Student: The target is a bacterial acyl carrier protein: MNAKTPPPTDEELLQGIAEVARQHLDFDGELTMDTPLIEAMKLDSLRLLTLVVELEDRFLVCLEEGDEDGVETVGDLVAVLRSRLA

The starting binder is: SAAEMARLHGQIRDLLAQGVKPGGEIQDMIDSPNLDAAAAKAAIPELAALVDQLIDVIPKSGKYVHFIPRILQDLKDLVDEFEEAKRIKGN

This is the structural model for those sequences.
């Protein structure tokens, strides 16, 4: 039984974001912590919702309403995911 | 359900691009301080049905329902830009 794992690193969160974007948003570009999400992934509100929902499932995290506000870069999204991984 | 959301989104966008305008309750969701848009309401039952279906497929418990007005505003903005581009080009 794999009862406990260490929390994901920033790199693991980044890779999860990249995988979700590839699978669900048809985006296969490179991501860094400074990548501007909206411009790089062509995000509108639907695509952002898709990204957030799929990341909750991937990392088993529960985001709160409004956590997506103020997310401009990949690093901002990593920070939100990390803040909810408790 | 992401695939369902994407399909409904595209159908709504296509109707708006064909000149179908949001009205009534849908317009009120978009425009927070409302103007009365009641005149367009009866002309868009197909749009209203698609928006209702989109609301039904949004994942969960009210946490993300606030995305609906944002999605509709994005589509309205897109249609407004399309109409402005058509006016500049003469049709």

Tutor: All structures and binding outcomes here are computed, and none has been checked by experiment.

Student: Round 1 substitutes K63N, H66M and F67Y in the binder. What do the old residues touch?

Tutor: On the target, K63 pairs with E56 and hydrogen-bonds to the L63 backbone, H66 meets E65 and E68, and F67 rests against S45, L48, L49 and E68. The trio is computed to be strongly unfavorable. No reliable complex emerges, so blame cannot be divided, and the starting design remains the incumbent.

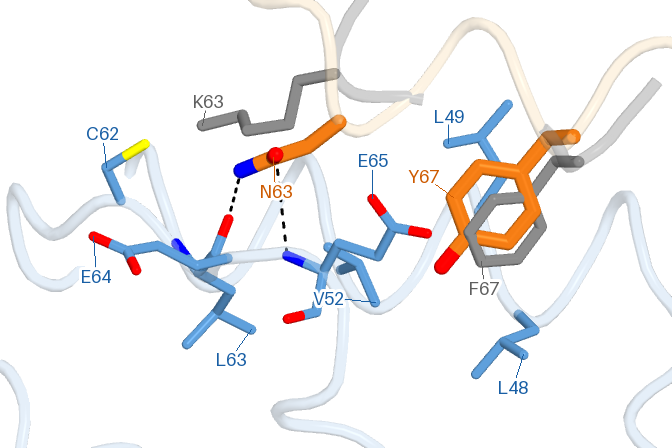
K63N and F67Y near target L48, L49, V52 and L63, with old side chains gray, new ones orange and target residues blue. Dashes in these pictures mark polar contacts in a single prediction; the text follows the consensus of the predictions, so the two can differ.

Student: Round 2 is P59R, replacing a second-helix proline that touches target V53.

Tutor: It is expected to enhance affinity greatly, and becomes the incumbent. R59 makes no lasting contact, but the binder shifts: H9 trades target L46 for D57, R13 reaches V53, and K63 loses its bonds. The benefit seems indirect, perhaps because removing proline lets the binder settle differently.

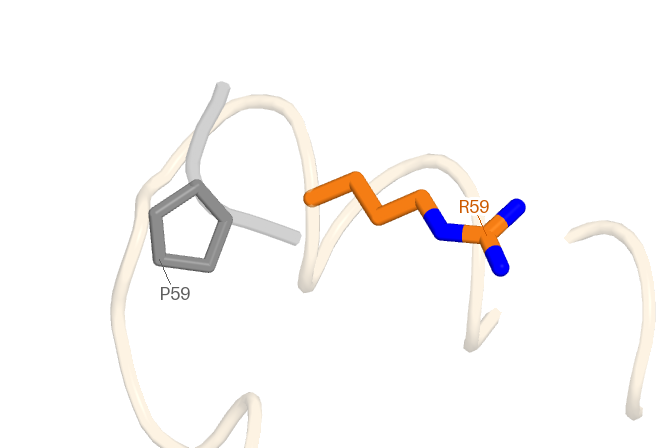
P59R, with the old binder laid onto the new pose and no target residue close enough to draw.

Student: Round 3 combines H66R, F67Y and D74Y. What does D74 do?

Tutor: It hydrogen-bonds to target S45, near the like-charged D44, while H66 still meets E65 and E68, and F67 meets L48, L49 and E68. A sharp reduction in affinity is expected, with no dependable pose. F67Y appears in both setbacks, so its hydroxyl may suit the leucines poorly, but it is never tested alone.

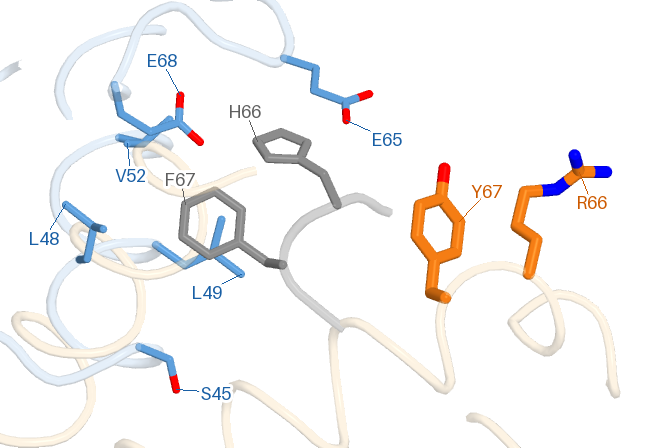
F67Y and H66R laid onto the earlier pose, near target L48, L49, E65 and E68.

Student: What about R13L, F67L and D74E in round 4?

Tutor: Binder R13 touches target V53 and forms salt bridges with E54 and D57; F67 and D74 sit as before. This set is computed to be highly unfavorable, and the binder finds no convincing placement. Leucine cannot form those bridges, though either accompanying substitution could matter too.

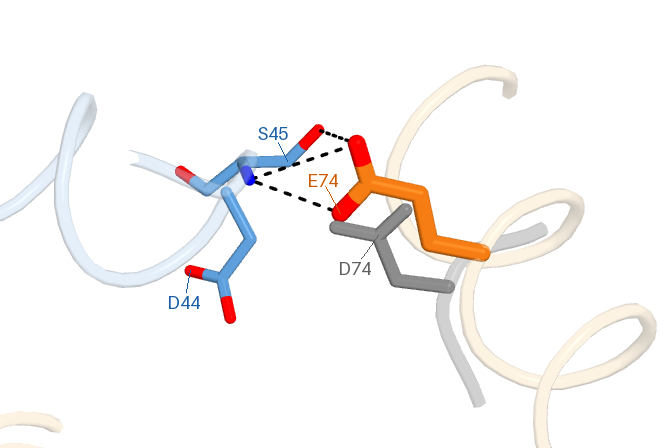
D74E beside target D44 and S45.

Student: Round 5 brings H9K, F67T and D74R.

Tutor: H9, in the binder's first helix, leans on target D57 and hydrogen-bonds to it; F67 covers the leucines and D74 holds S45. Affinity is expected to fall steeply. Without a trustworthy complex, we cannot tell whether the new positive charges find acidic partners or whether losing the ring at 67 is decisive.

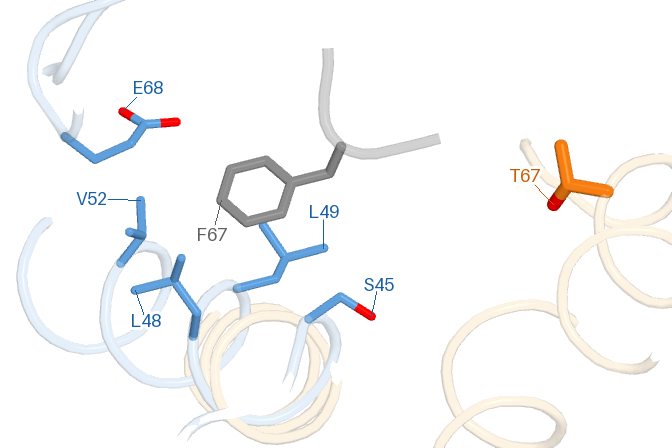
F67T laid onto the earlier pose, near target S45, L48, L49, V52 and E68.

Student: Round 6 changes that D57 partner alone, with H9F.

Tutor: That is computed to be very unfavorable, and leaves the docking uncertain. Phenylalanine keeps a ring but cannot hydrogen-bond to a carboxylate, which suggests that position 9 needs a suitable polar group.

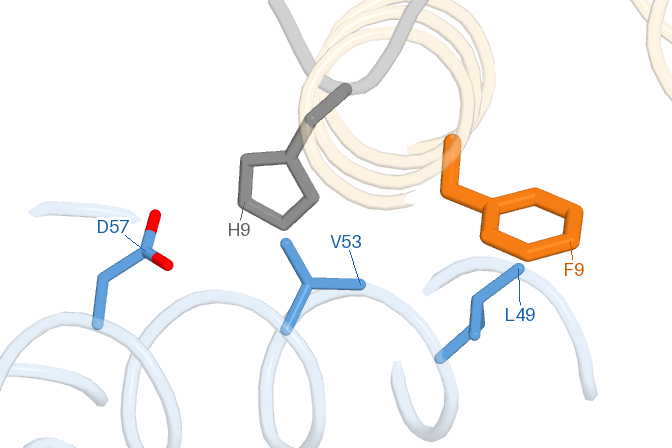
H9F laid onto the earlier pose, near target L49, V53 and D57.

Student: Round 7 pairs G19L with Q53E.

Tutor: Binder G19 only grazes target L46, and binder Q53 has no regular partner. The pair is expected to enhance affinity and becomes the incumbent. L19 now lies against L46, which binder L16 leaves, while E53 stays uninvolved. Leucine meeting leucine is a plausible benefit, but neither substitution is isolated.

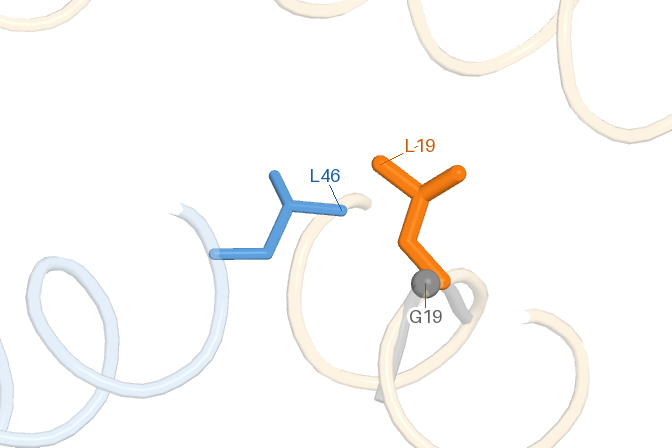
G19L beside target L46.

Student: Round 8 tries R13K, F67W and R70K.

Tutor: R13 bridges to target E54 and D57, F67 contacts L48, L49 and E68, and R70 bridges to E68 and D69. The computed effect is neutral, so the incumbent stays. Both lysines preserve the bridges, K70 adds a backbone hydrogen bond to S45, and W67 extends to S45 and V52. Conserved chemistry seems tolerated, although extra contacts bring no clear gain.

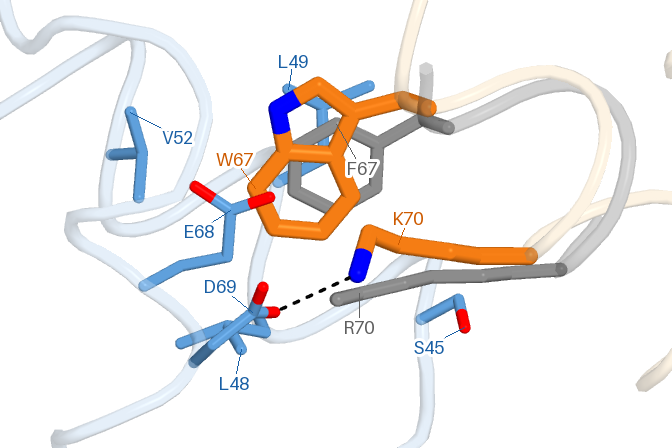
F67W and R70K near target S45, L48, L49, V52, E68 and D69.

Student: And round 9, with R13F, L16Y and R70V?

Tutor: L16 sits against target L49 and V53, while the arginines hold their acidic partners. The combination is expected to reduce affinity drastically, and no credible arrangement is found. Removing both sets of salt bridges is a likely cost, with the bulkier tyrosine another suspect.

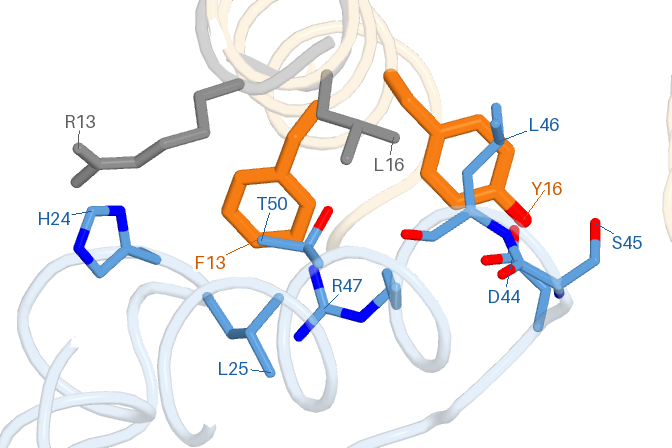
R13F and L16Y laid onto the earlier pose, near target H24, L25, L46, R47 and T50.

Student: Round 10 joins P22L to F67W and R70K.

Tutor: Binder P22 has no persistent target contact; F67 still lies on the leucines and R70 pairs with E68 and D69. The result is computed to be favorable, and all three enter the incumbent. W67 and K70 gain their additional contacts again, and binder V20 meets target R47. L22 makes no firm contact. Unlike round 8, this variant keeps R13 and changes P22, but the contacts do not explain the different outcome.

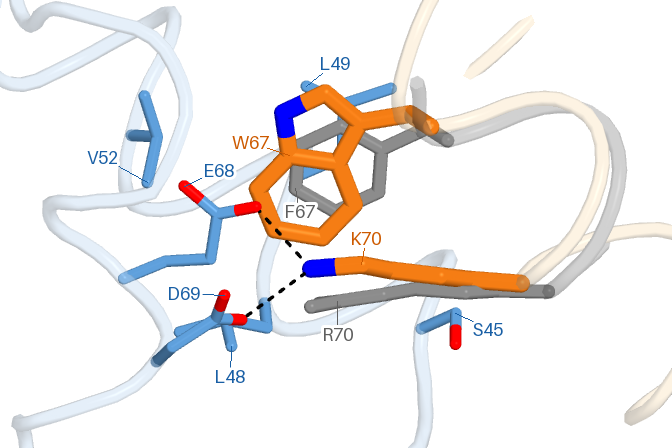
F67W and R70K among target S45, L48, L49, V52, E68 and D69.

Student: Round 11 is W67N, at the residue spanning target S45, L48, L49, V52 and E68.

Tutor: Reduced affinity is expected. Asparagine only brushes L48, L49 and E68, and binder K70 loses its bonds to S45 and E68. A small polar side chain probably leaves this hydrophobic patch poorly covered.

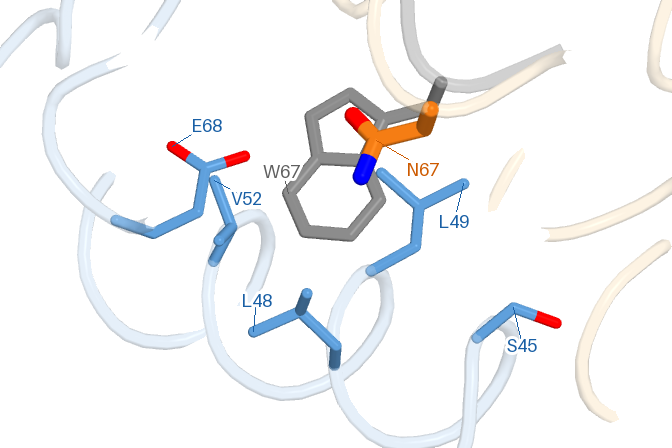
W67N near target S45, L48, L49, V52 and E68.

Student: Round 12 makes R13E, V20I and K70R.

Tutor: R13 pairs with target E54 and D57, V20 touches R47, and K70 bonds to S45, E68 and D69. Together the substitutions are computed to be unfavorable. I20 adds target T50 and R70 keeps both bridges, but E13 puts negative charge beside E54 and D57. That repulsion is the likeliest cause.

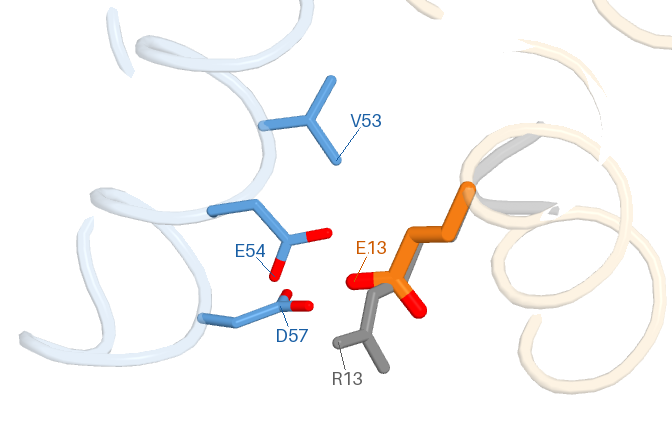
R13E facing target V53, E54 and D57.

Student: Round 13 restores three starting residues through L19G, W67F and K70R.

Tutor: L19 covers target L46, W67 spans the patch around L48 and L49, and K70 reaches S45 and its two acids. Affinity is expected to stay about level, and the incumbent is kept. G19 hardly reaches L46, but binder L16 and V20 fill in. F67 retains the leucines and R70 the bridges. The earlier gains therefore cannot safely be credited to L19, W67 or K70.

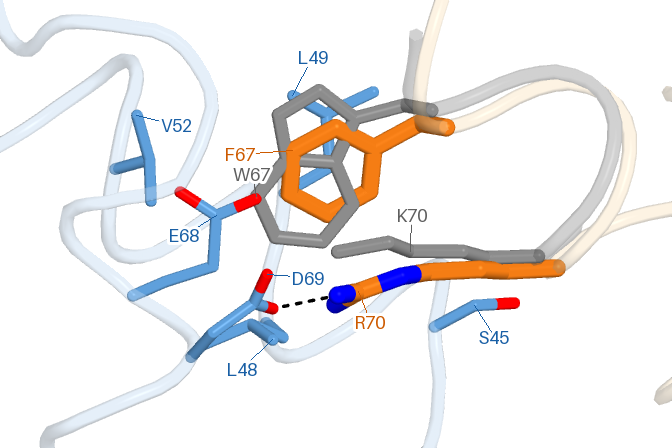
W67F and K70R near target S45, L48, L49, V52, E68 and D69.

Student: Round 14 combines L16Y and Y64F.

Tutor: Both old residues touch target L49 and V53, and Y64, in a binder loop, also hydrogen-bonds to E56. The pair is computed to be severely unfavorable. Y16 sits against L46 and T50 instead, while F64 keeps hydrophobic contacts but loses E56, which binder H9 picks up. Either the bulk at 16 or the missing hydroxyl at 64 could be responsible.

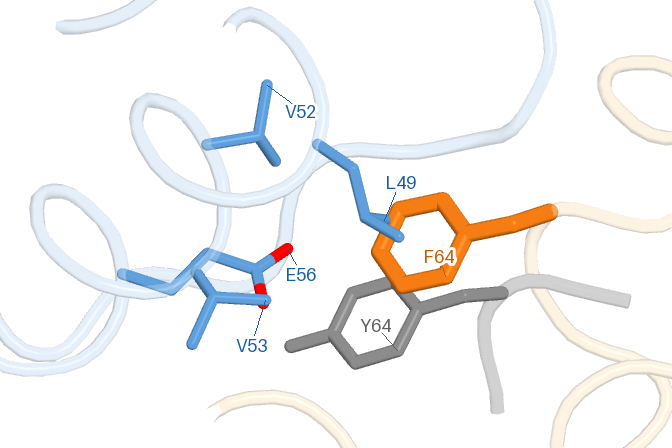
Y64F near target L49, V52, V53 and E56.

Student: What happens with L16E, I71R and D74S in round 15?

Tutor: L16 contacts target L49 and V53, I71 contacts L46, and D74 bonds to S45. These substitutions are expected to reduce affinity substantially. The binder moves: E16 hydrogen-bonds to T50, R71 bonds to S45, S74 disengages, and W67 loses S45 and L49. The new polar bonds apparently cannot repay the disrupted hydrophobic packing.

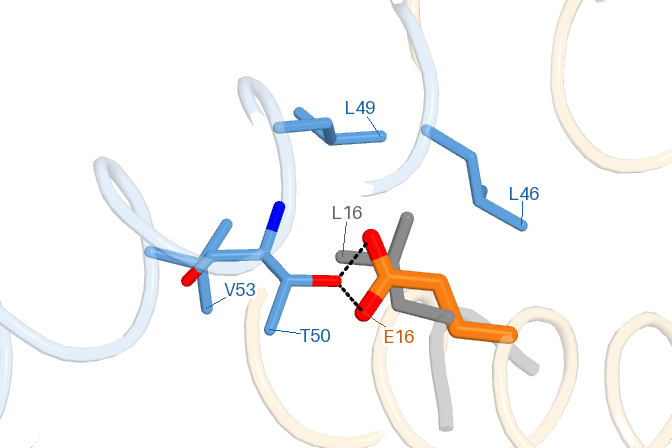
L16E near target L46, L49, T50 and V53.

Student: Round 16 tests K70R alone, where lysine bonds to target S45, E68 and D69.

Tutor: It is computed to make little difference, so K70 stays. Arginine keeps all three interactions, suggesting that either long, positive side chain serves these acids.

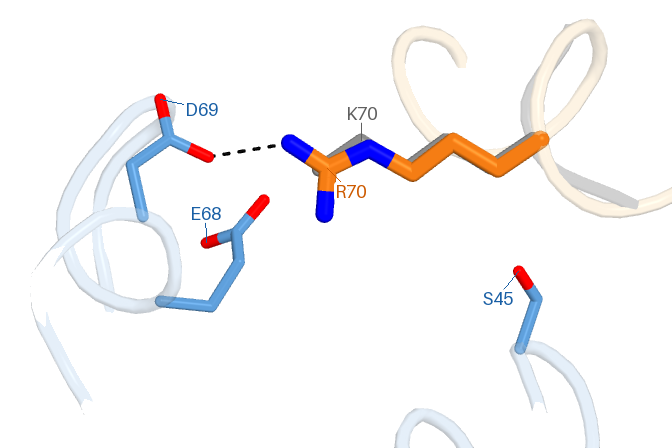
K70R beside target S45, E68 and D69.

Student: Round 17 is D74N. The aspartate bonds to target S45 but lies near D44.

Tutor: No appreciable change in affinity is expected, and D74 is retained. Asparagine removes the like-charge pairing, touches D44 and hydrogen-bonds to the S45 and L46 backbone. Hydrogen bonding here may matter more than charge.

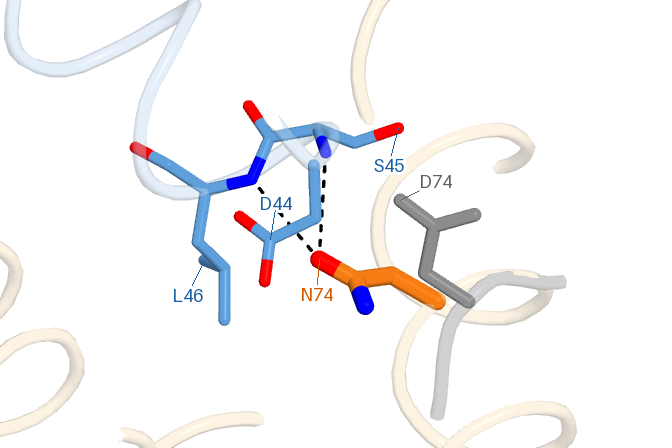
D74N beside target D44, S45 and L46.

Student: Round 18 applies I71Q to the third-helix residue resting on target L46.

Tutor: The substitution is computed to be strongly unfavorable. Glutamine merely skims S45, L46 and L49, and the binder also loses the bonds from H9 to D57 and K70 to D69. Isoleucine's nonpolar contact probably helps seat the wider interface.

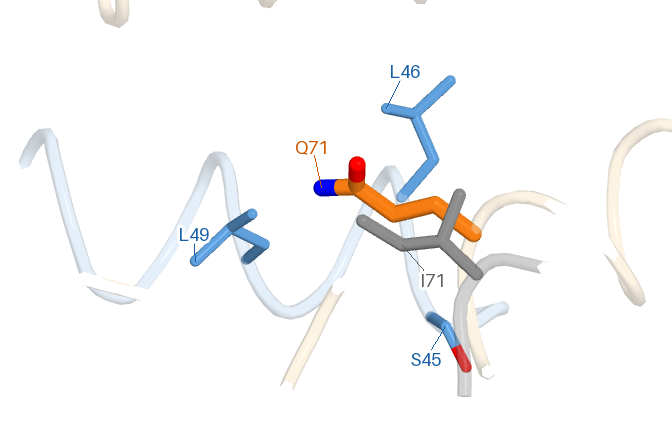
I71Q near target S45, L46 and L49.

Student: Which design is best overall?

Tutor: The round 10 incumbent, carrying G19L, P22L, Q53E, P59R, F67W and R70K, with far better predicted binding than the start: SAAEMARLHGQIRDLLAQLVKLGGEIQDMIDSPNLDAAAAKAAIPELAALVDELIDVIRKSGKYVHWIPKILQDLKDLVDEFEEAKRIKGN

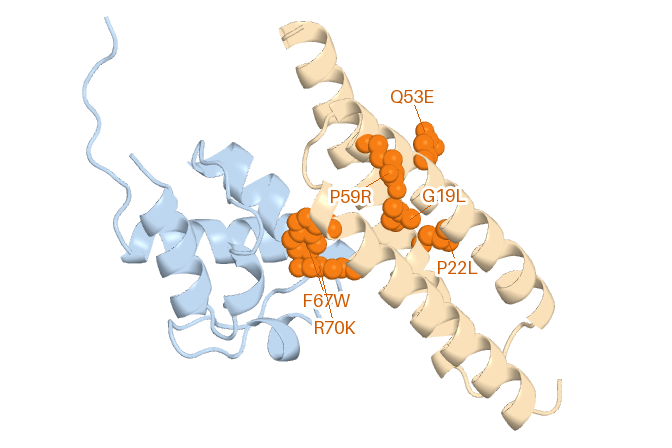
The final complex, with the target pale blue, the binder pale orange and side chains that differ from the start as orange spheres.

Student: What does this target want from a binder?

Tutor: The predictions favor nonpolar cover for target L46, L48, L49 and V53: isoleucine at binder position 71, phenylalanine or tryptophan at 67 and, less certainly, leucine at 16. Around that center, they favor arginine or lysine at 13 for target E54 and D57, and at 70 for E68 and D69. Hydrogen bonds complete the modelled interface, from binder H9 to D57, Y64 to E56, H66 to E68, and aspartate or asparagine at 74 to S45. Arginine is preferred over proline at 59, apparently through the overall pose.

They disfavor polar replacements at 67 and 71, phenylalanine at 9 and, on evidence from combined substitutions, negative charge at 13 or tyrosine or glutamate at 16.